Side-chain substitutions in a minibinder against an archaeal Lrp/AsnC regulator

The target is an Lrp/AsnC family transcriptional regulator from Archaea, possibly a single domain of it.

Target sequence: MPPFHWYLEGDRVVLNAYVLIKVASGHEKPVLSKLRELNNVDCADLVYGIYDIILKVSVKNVEELDDFVFGVIRQMEGVMETMTCICSGGEKDESS

Starting binder sequence: SSEELFEPFLEGAEWFRSYAEELLREAEEAEGNLSGSLIKDILDTKADFREFKRAAEKKLSEAQREKLAQIFADVDADLEKARELIAEAVRQ

The two are predicted to dock like this:
């Protein structure tokens, strides 16, 4: 984080999203373990259904979410599909 | 006025360039074992820099932005290289 914020306007808003992940057979636990090591990930769980993993992420904006999904999650071995659901209500991130 | 803002934007751009170089160096030195905190720092810095560039687009003249263009390109390139190292690391 830069030591200056004078260029920002208004309060910062934390963007919350859920990402649903489909993985290739046998990749459930390795992918889950990698996800849980990432500091952007609030929680991650194996689930039953069309998808195999659900995770909750906190990011600064949509661009960071795209970087995370396309640049990190989809690069993991065994990740086949992702679906991103952006939470409708965000909490403001008021720096102290 | 845009004249009063140019020097702060130049100083900020130089800070981002220096920090992006440090993040890339750390990612390279990790040799595929990037920590979760380093990964977050890289992604957060990319996001912060995008907001910084957007502010420059809004507040600076085209001539002033042209003076920063190479610094912005250098920062983007280093952060994208660092992101690529994250991608390589998570593929294992």
């Amino acid at each position: 984080m830069p030591p200056f914020h004078w260029y920002l306007e208004g309060d910062r808003v934390v963007l919350n999203a859920y990402v649903l992940i489909k993985v290739a057979s046998g990749h459930e636990k390795p992918v889950l373990s990698k996800l849980r090591e990432l500091n952007n990930v609030d929680c991650a769980d194996l689930v039953y259904g069309i998808y195999d993993i659900i995770l909750k992420v906190s990011v600064k904006n949509v661009e960071e979410l795209d970087d995370f999904v396309f640049g990190v999650i989809r690069q993991m071995e065994g990740v086949m599909e992702t679906m991103t659901c952006i939470c409708s209500g965000g909490e403001k991130d008021e720096s102290s | 006025s845009s004249e009063e803002l140019f020097e702060p934007f130049l100083e900020g751009a130089e800070w981002f360039r220096s920090y992006a170089e440090e993040l890339l160096r750390e990612a390279e030195e990790a040799e595929g074992n990037l920590s979760g905190s380093l990964i977050k720092d890289i992604l957060d810095t990319k996001a912060d820099f995008r907001e910084f560039k957007r502010a420059a687009e809004k507040k600076l003249s085209e001539a002033q932005r042209e003076k920063l263009a190479q610094i912005f390109a250098d920062v983007d390139a280093d952060l994208e290289k660092a992101r690529e190292l994250i991608a390589e690391a998570v593929r294992q």

All structures and binding changes described here are computed predictions, not experimental observations.

1. Q: What does p.Gly36Ser, in the binder's second helix, do to binding? A: Predicted affinity falls, and the starting design remains the parent sequence. Gly36 only grazes target Glu37 and Asn39. There may be little room for a side chain here, but the serine variant has no reliable modelled placement to confirm it.

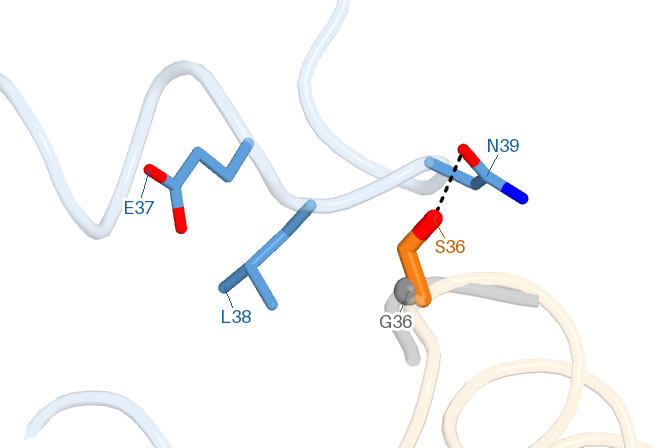
Binder p.Gly36Ser near target Glu37, Leu38 and Asn39, with the old residue gray, the new one orange and target residues blue. Throughout, dashed lines are the polar contacts of just the one model drawn; the description keeps to bonds found in a majority of the models.

2. Q: How does p.Asp48Ile, further along that helix, fare? A: It brings a large predicted loss, so Asp48 stays. The aspartate rests against target Pro2 and forms a salt bridge with target Lys60. The variant's position is uncertain, but isoleucine cannot supply that charge pairing, which is a likely cause.

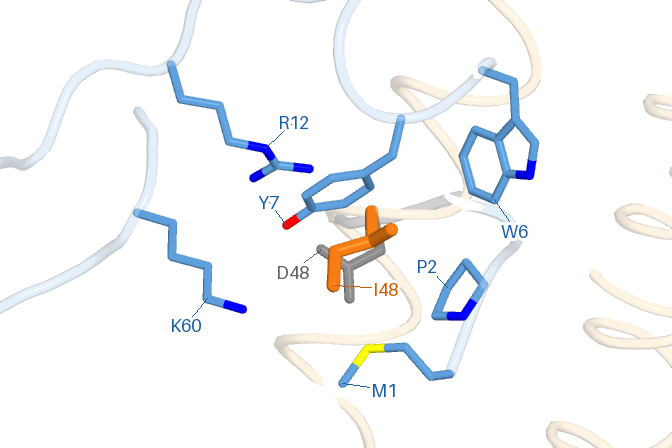
Binder p.Asp48Ile with nearby target residues, including Pro2 and Lys60.

3. Q: What follows from p.Glu51Asn, also in the second helix? A: The variant ranks lower and is set aside. Glu51 lies against Leu8 in a target loop. Asparagine is shorter and uncharged, so reach or charge could matter, though the new complex is too uncertain to say.

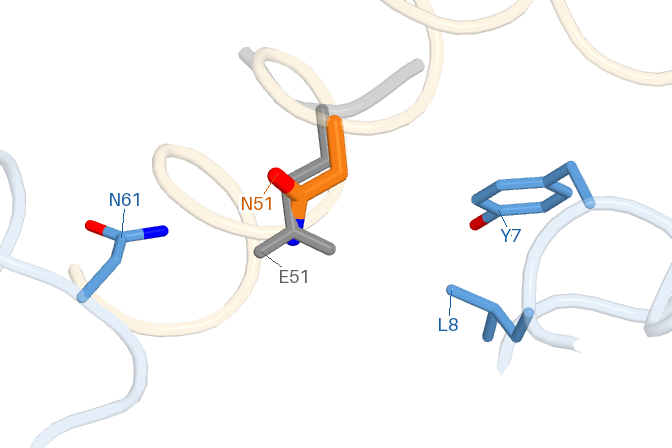
Binder p.Glu51Asn beside target Tyr7, Leu8 and Asn61.

4. Q: What happens when p.Leu43Ala shortens a side chain in the same helix? A: It is predicted to diminish binding, and leucine is retained. Leu43 nestles against target Glu64 and Phe68. Alanine probably covers less of that helical surface, although no dependable bound arrangement emerges for it.

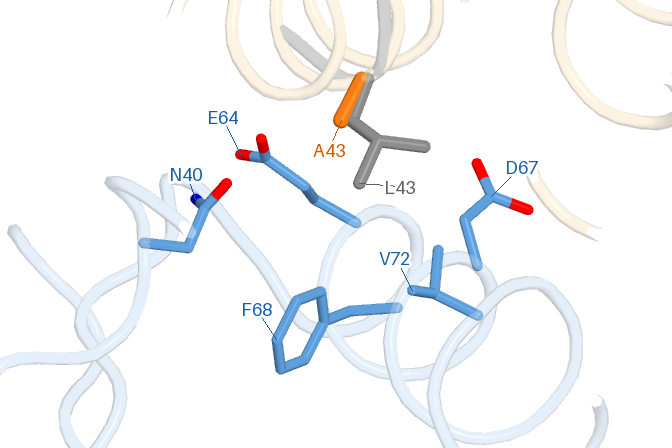
Binder p.Leu43Ala, overlaid on the parent's pose, near target Glu64, Asp67, Phe68 and Val72.

5. Q: Does p.Arg83Lys, exchanging one positive residue for another in the third helix, matter? A: Predicted affinity rises sharply, and this becomes the parent sequence. Arg83 merely brushes target Gly71, whereas Lys83 settles against target Asp67 in a salt bridge. Binder Lys46 also gains a bridge to Asp67, and binder Ala47 meets target Lys60. Lysine's smaller charged tip may fit this acidic spot better than arginine's broad one.

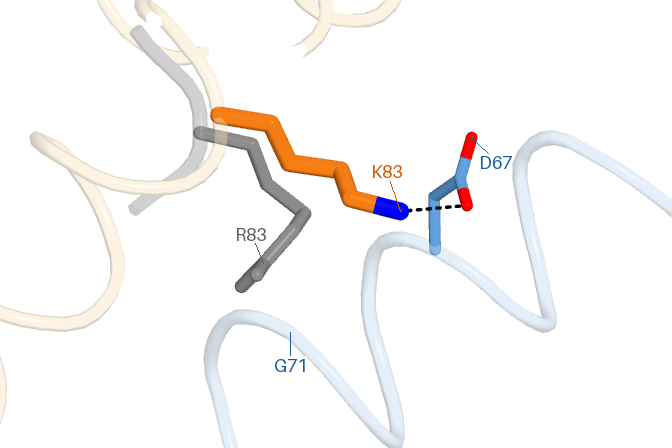
Binder p.Arg83Lys with target Asp67 and Gly71.

6. Q: What is the effect of p.Lys40Leu in the second helix? A: The predicted loss is large, so Lys40 stays. Lysine contacts target Asn39 and Asn40. Leucine keeps both and adds target Leu38, but binder Leu43 loses touch with target Glu64. A nonpolar side chain may suit these polar amides poorly and disturb the neighboring fit.

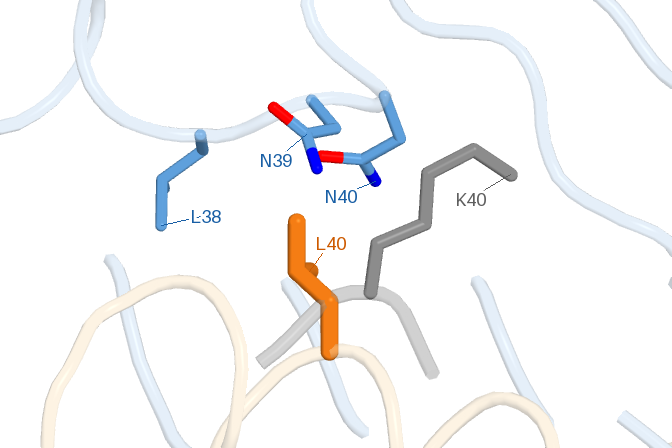
Binder p.Lys40Leu beside target Leu38, Asn39 and Asn40.

7. Q: Where does p.Pro8Lys, in the first helix, rank? A: It ranks higher and joins the parent sequence. Both residues lie against target Trp6, so the contacts do not explain the gain. Proline lacks the backbone amide hydrogen used in helical hydrogen bonds, and replacing it may steady the helix.

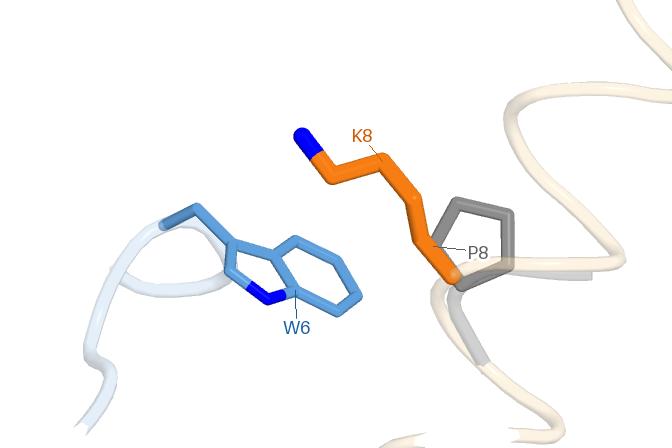
Binder p.Pro8Lys next to target Trp6.

8. Q: How does the second helix take p.Arg50Tyr? A: This substitution is predicted to boost binding and is carried forward. Tyrosine keeps arginine's contact with target Glu63 but gives up its salt bridge to target Asp67, against which binder Lys46 now packs. Binder Ala47 loses contact with target Lys60, and binder Lys58 loses a bridge to target Glu9. With two binder lysines already pairing with Asp67, the arginine's charge may be surplus.

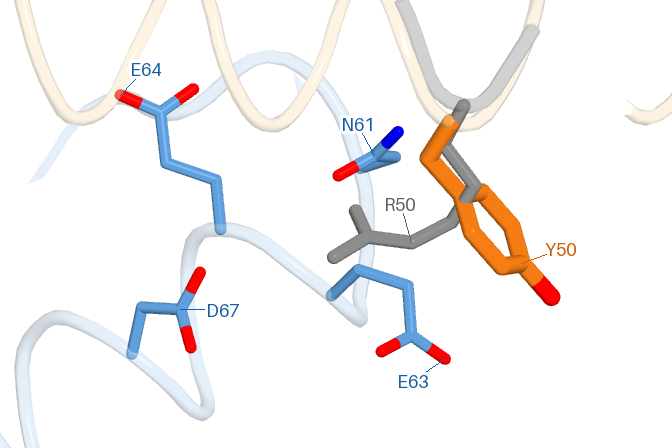
Binder p.Arg50Tyr among target Asn61, Glu63, Glu64 and Asp67.

9. Q: What comes of adding a hydroxyl to the first helix with p.Phe9Tyr? A: Predicted affinity is essentially unchanged, and Phe9 stays. Either ring contacts target Trp6, and tyrosine also reaches target Tyr7. The shared aromatic ring seems to be enough.

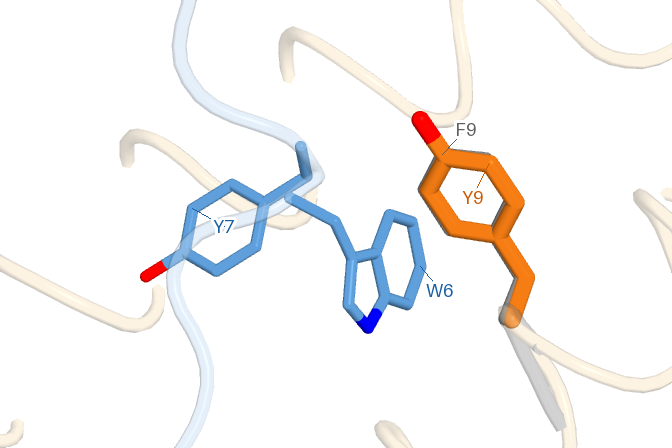
Binder p.Phe9Tyr with target Trp6 and Tyr7.

10. Q: How does p.Arg91Tyr, at the end of the third helix, compare? A: Predicted affinity falls, leaving the parent sequence as it is. Arg91 lies along target Gln75 and hydrogen-bonds to it, while tyrosine only skims target Lys34, Gln75, Met76 and Glu77. Binder Ile86 gains contact with target Val72, apparently too little to offset the lost grip on Gln75.

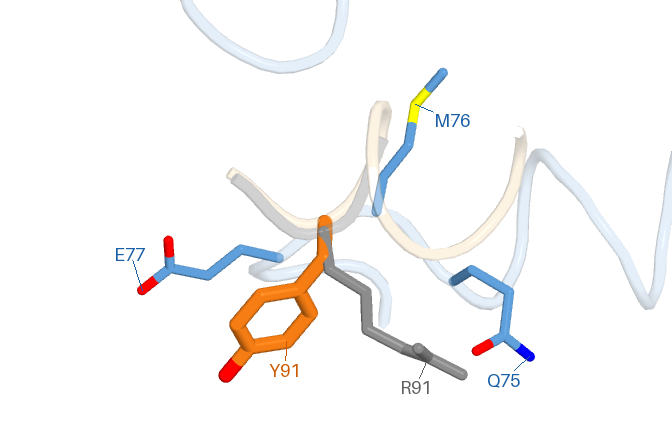
Binder p.Arg91Tyr near target Gln75, Met76 and Glu77.

11. Q: What about p.Lys40His, a polar substitution at the position tested in round 6? A: It ranks far lower and is dropped. Histidine keeps target Asn39 but loses Asn40. Binder Ile39 gains contact with target Leu38, and binder Asp44 bridges to target Lys60, yet target Glu64 loses both its contact with binder Leu43 and its backbone hydrogen bond with Asp44. Both replacements thus loosen the fit at Glu64, suggesting that lysine's length or charge helps seat this helix.

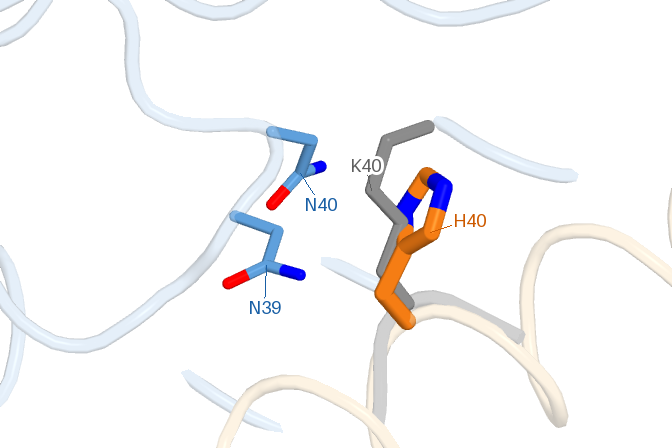
Binder p.Lys40His beside target Asn39 and Asn40.

12. Q: Does p.Ala87Ser in the third helix shift the ranking? A: The variant ranks about level, so alanine remains. Serine preserves the contact with target Gln75 and adds a hydrogen bond to the backbone of target Gly71. That bond may only repay the cost of taking the hydroxyl out of water.

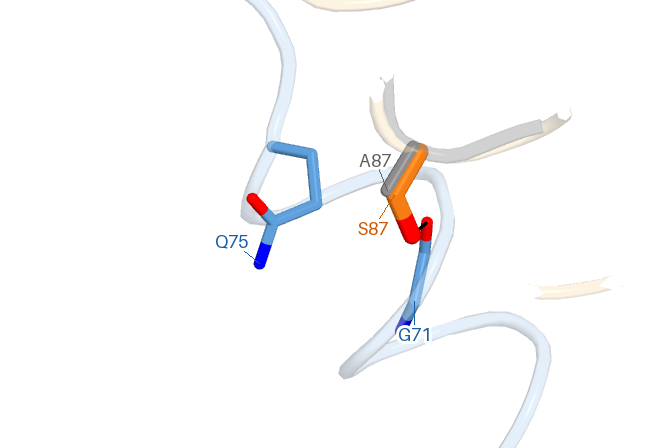
Binder p.Ala87Ser with target Gly71 and Gln75.

13. Q: What does p.Lys59Arg do, late in the second helix? A: Predicted binding holds steady, and Lys59 is kept. Lysine has only glancing contact with target Tyr7 and Glu9, as arginine does with target Trp6 and Tyr7. Neither appears engaged enough to matter much.

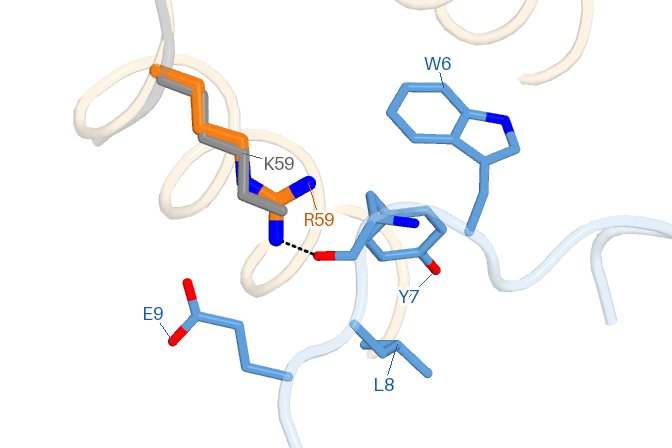
Binder p.Lys59Arg near target Trp6, Tyr7, Leu8 and Glu9.

14. Q: How does the hydrophobic exchange p.Leu43Met turn out? A: Predicted affinity falls steeply, so leucine stays. Methionine retains target Glu64 and Phe68 and adds Asp67 and Val72, so the contacts alone do not explain the loss. Together with round 4, this suggests that the site prefers leucine's branched shape to a shorter or a more flexible chain.

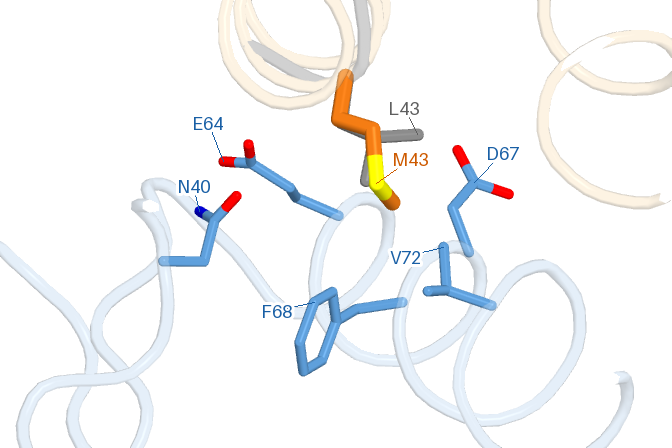
Binder p.Leu43Met among target Asn40, Glu64, Asp67, Phe68 and Val72.

15. Q: What results from p.Ala47Asp, one helical turn along? A: It is predicted to diminish binding greatly and is not kept. Ala47 sits against target Glu64 and shares a backbone hydrogen bond with target Asn61. The variant cannot be placed with confidence, but a larger, negative side chain would plausibly crowd and repel Glu64.

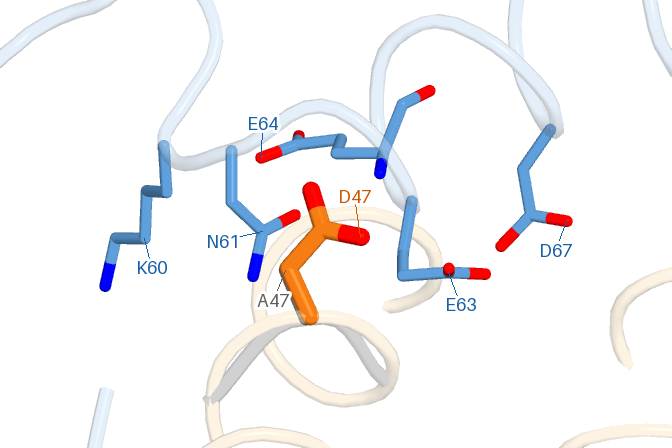
Binder p.Ala47Asp, overlaid on the parent's pose, near target Lys60, Asn61, Glu63, Glu64 and Asp67.

16. Q: What is the outcome of p.Glu66Ala in the third helix? A: There is no clear predicted gain or loss, and Glu66 remains. Neither residue makes lasting contact with the target. Binder Lys58 regains its salt bridge to target Glu9, without evident benefit.

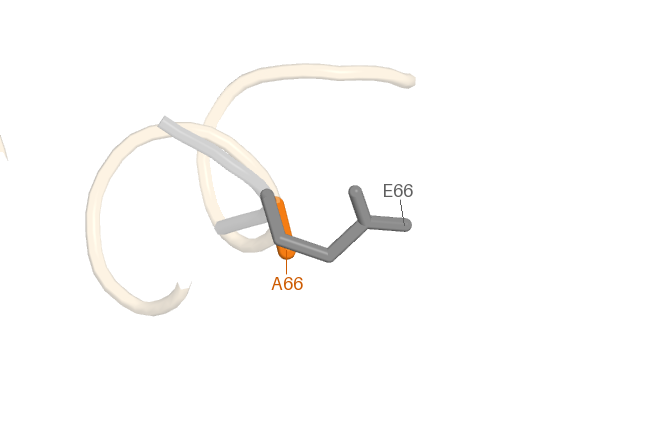
Binder p.Glu66Ala, with no target residue close enough to draw.

17. Q: How does p.Asp44Leu in the second helix affect binding? A: A large predicted loss follows, and aspartate is retained. Asp44 touches target Lys60 and has a backbone hydrogen bond with target Glu64, despite the two acids' like charges. Leucine removes that repulsion and still touches Lys60, but the hydrogen bond disappears, as does binder Leu43's contact with Glu64. Those interactions probably outweigh the repulsion.

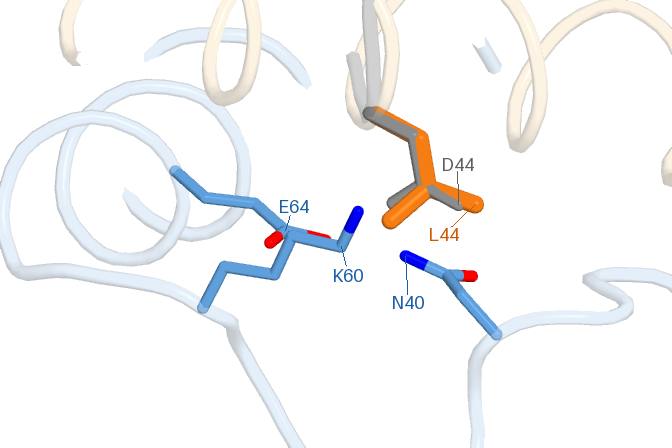
Binder p.Asp44Leu with target Asn40, Lys60 and Glu64.

The best design combines p.Pro8Lys, p.Arg50Tyr and p.Arg83Lys. Its interface is confidently modelled, and it ranks far higher than the start in predicted binding.

Final binder sequence: SSEELFEKFLEGAEWFRSYAEELLREAEEAEGNLSGSLIKDILDTKADFYEFKRAAEKKLSEAQREKLAQIFADVDADLEKAKELIAEAVRQ

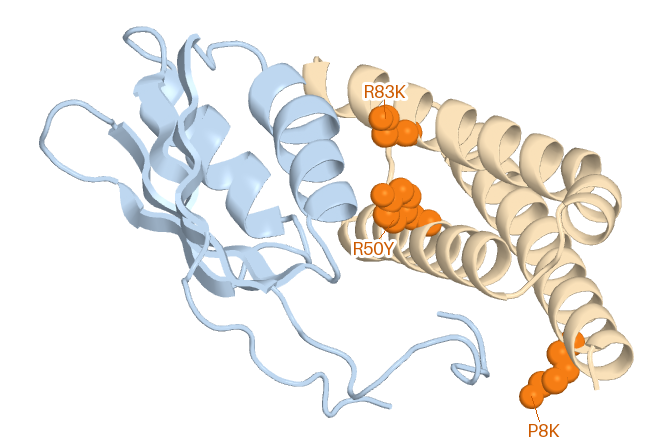
The final complex, with the target pale blue, the binder pale orange and the substituted Lys8, Tyr50 and Lys83 side chains as orange spheres.

The predictions favor a binder that matches the target's acidic helix closely. Binder Lys83 and Lys46 pair with target Asp67, while Tyr50 lies against target Glu63. Along the binder's second helix, the preferred residues are lysine at 40 beside the target's asparagines, leucine at 43 against target Phe68, a small alanine at 47, aspartates at 44 and 48 near target Lys60, and glutamate at 51, which now hydrogen-bonds to target Asn61. Glycine is preferred to serine at 36.

On one flank, binder Phe9, Trp15, Phe16 and Phe52 cover the target's proline- and aromatic-rich N-terminal loop, though only Phe9 among them is varied, and lysine is favored over proline at binder position 8. On the other, binder Ala87, Val90 and Arg91 meet target Gln75, with arginine supplying a hydrogen bond.

The predictions disfavor hydrophobic replacements at binder positions 40, 44 and 48, histidine at 40, alanine or methionine at 43, aspartate at 47 and tyrosine at 91. Extra contacts alone do not ensure a predicted gain, especially when the fit around target Glu64 is disturbed.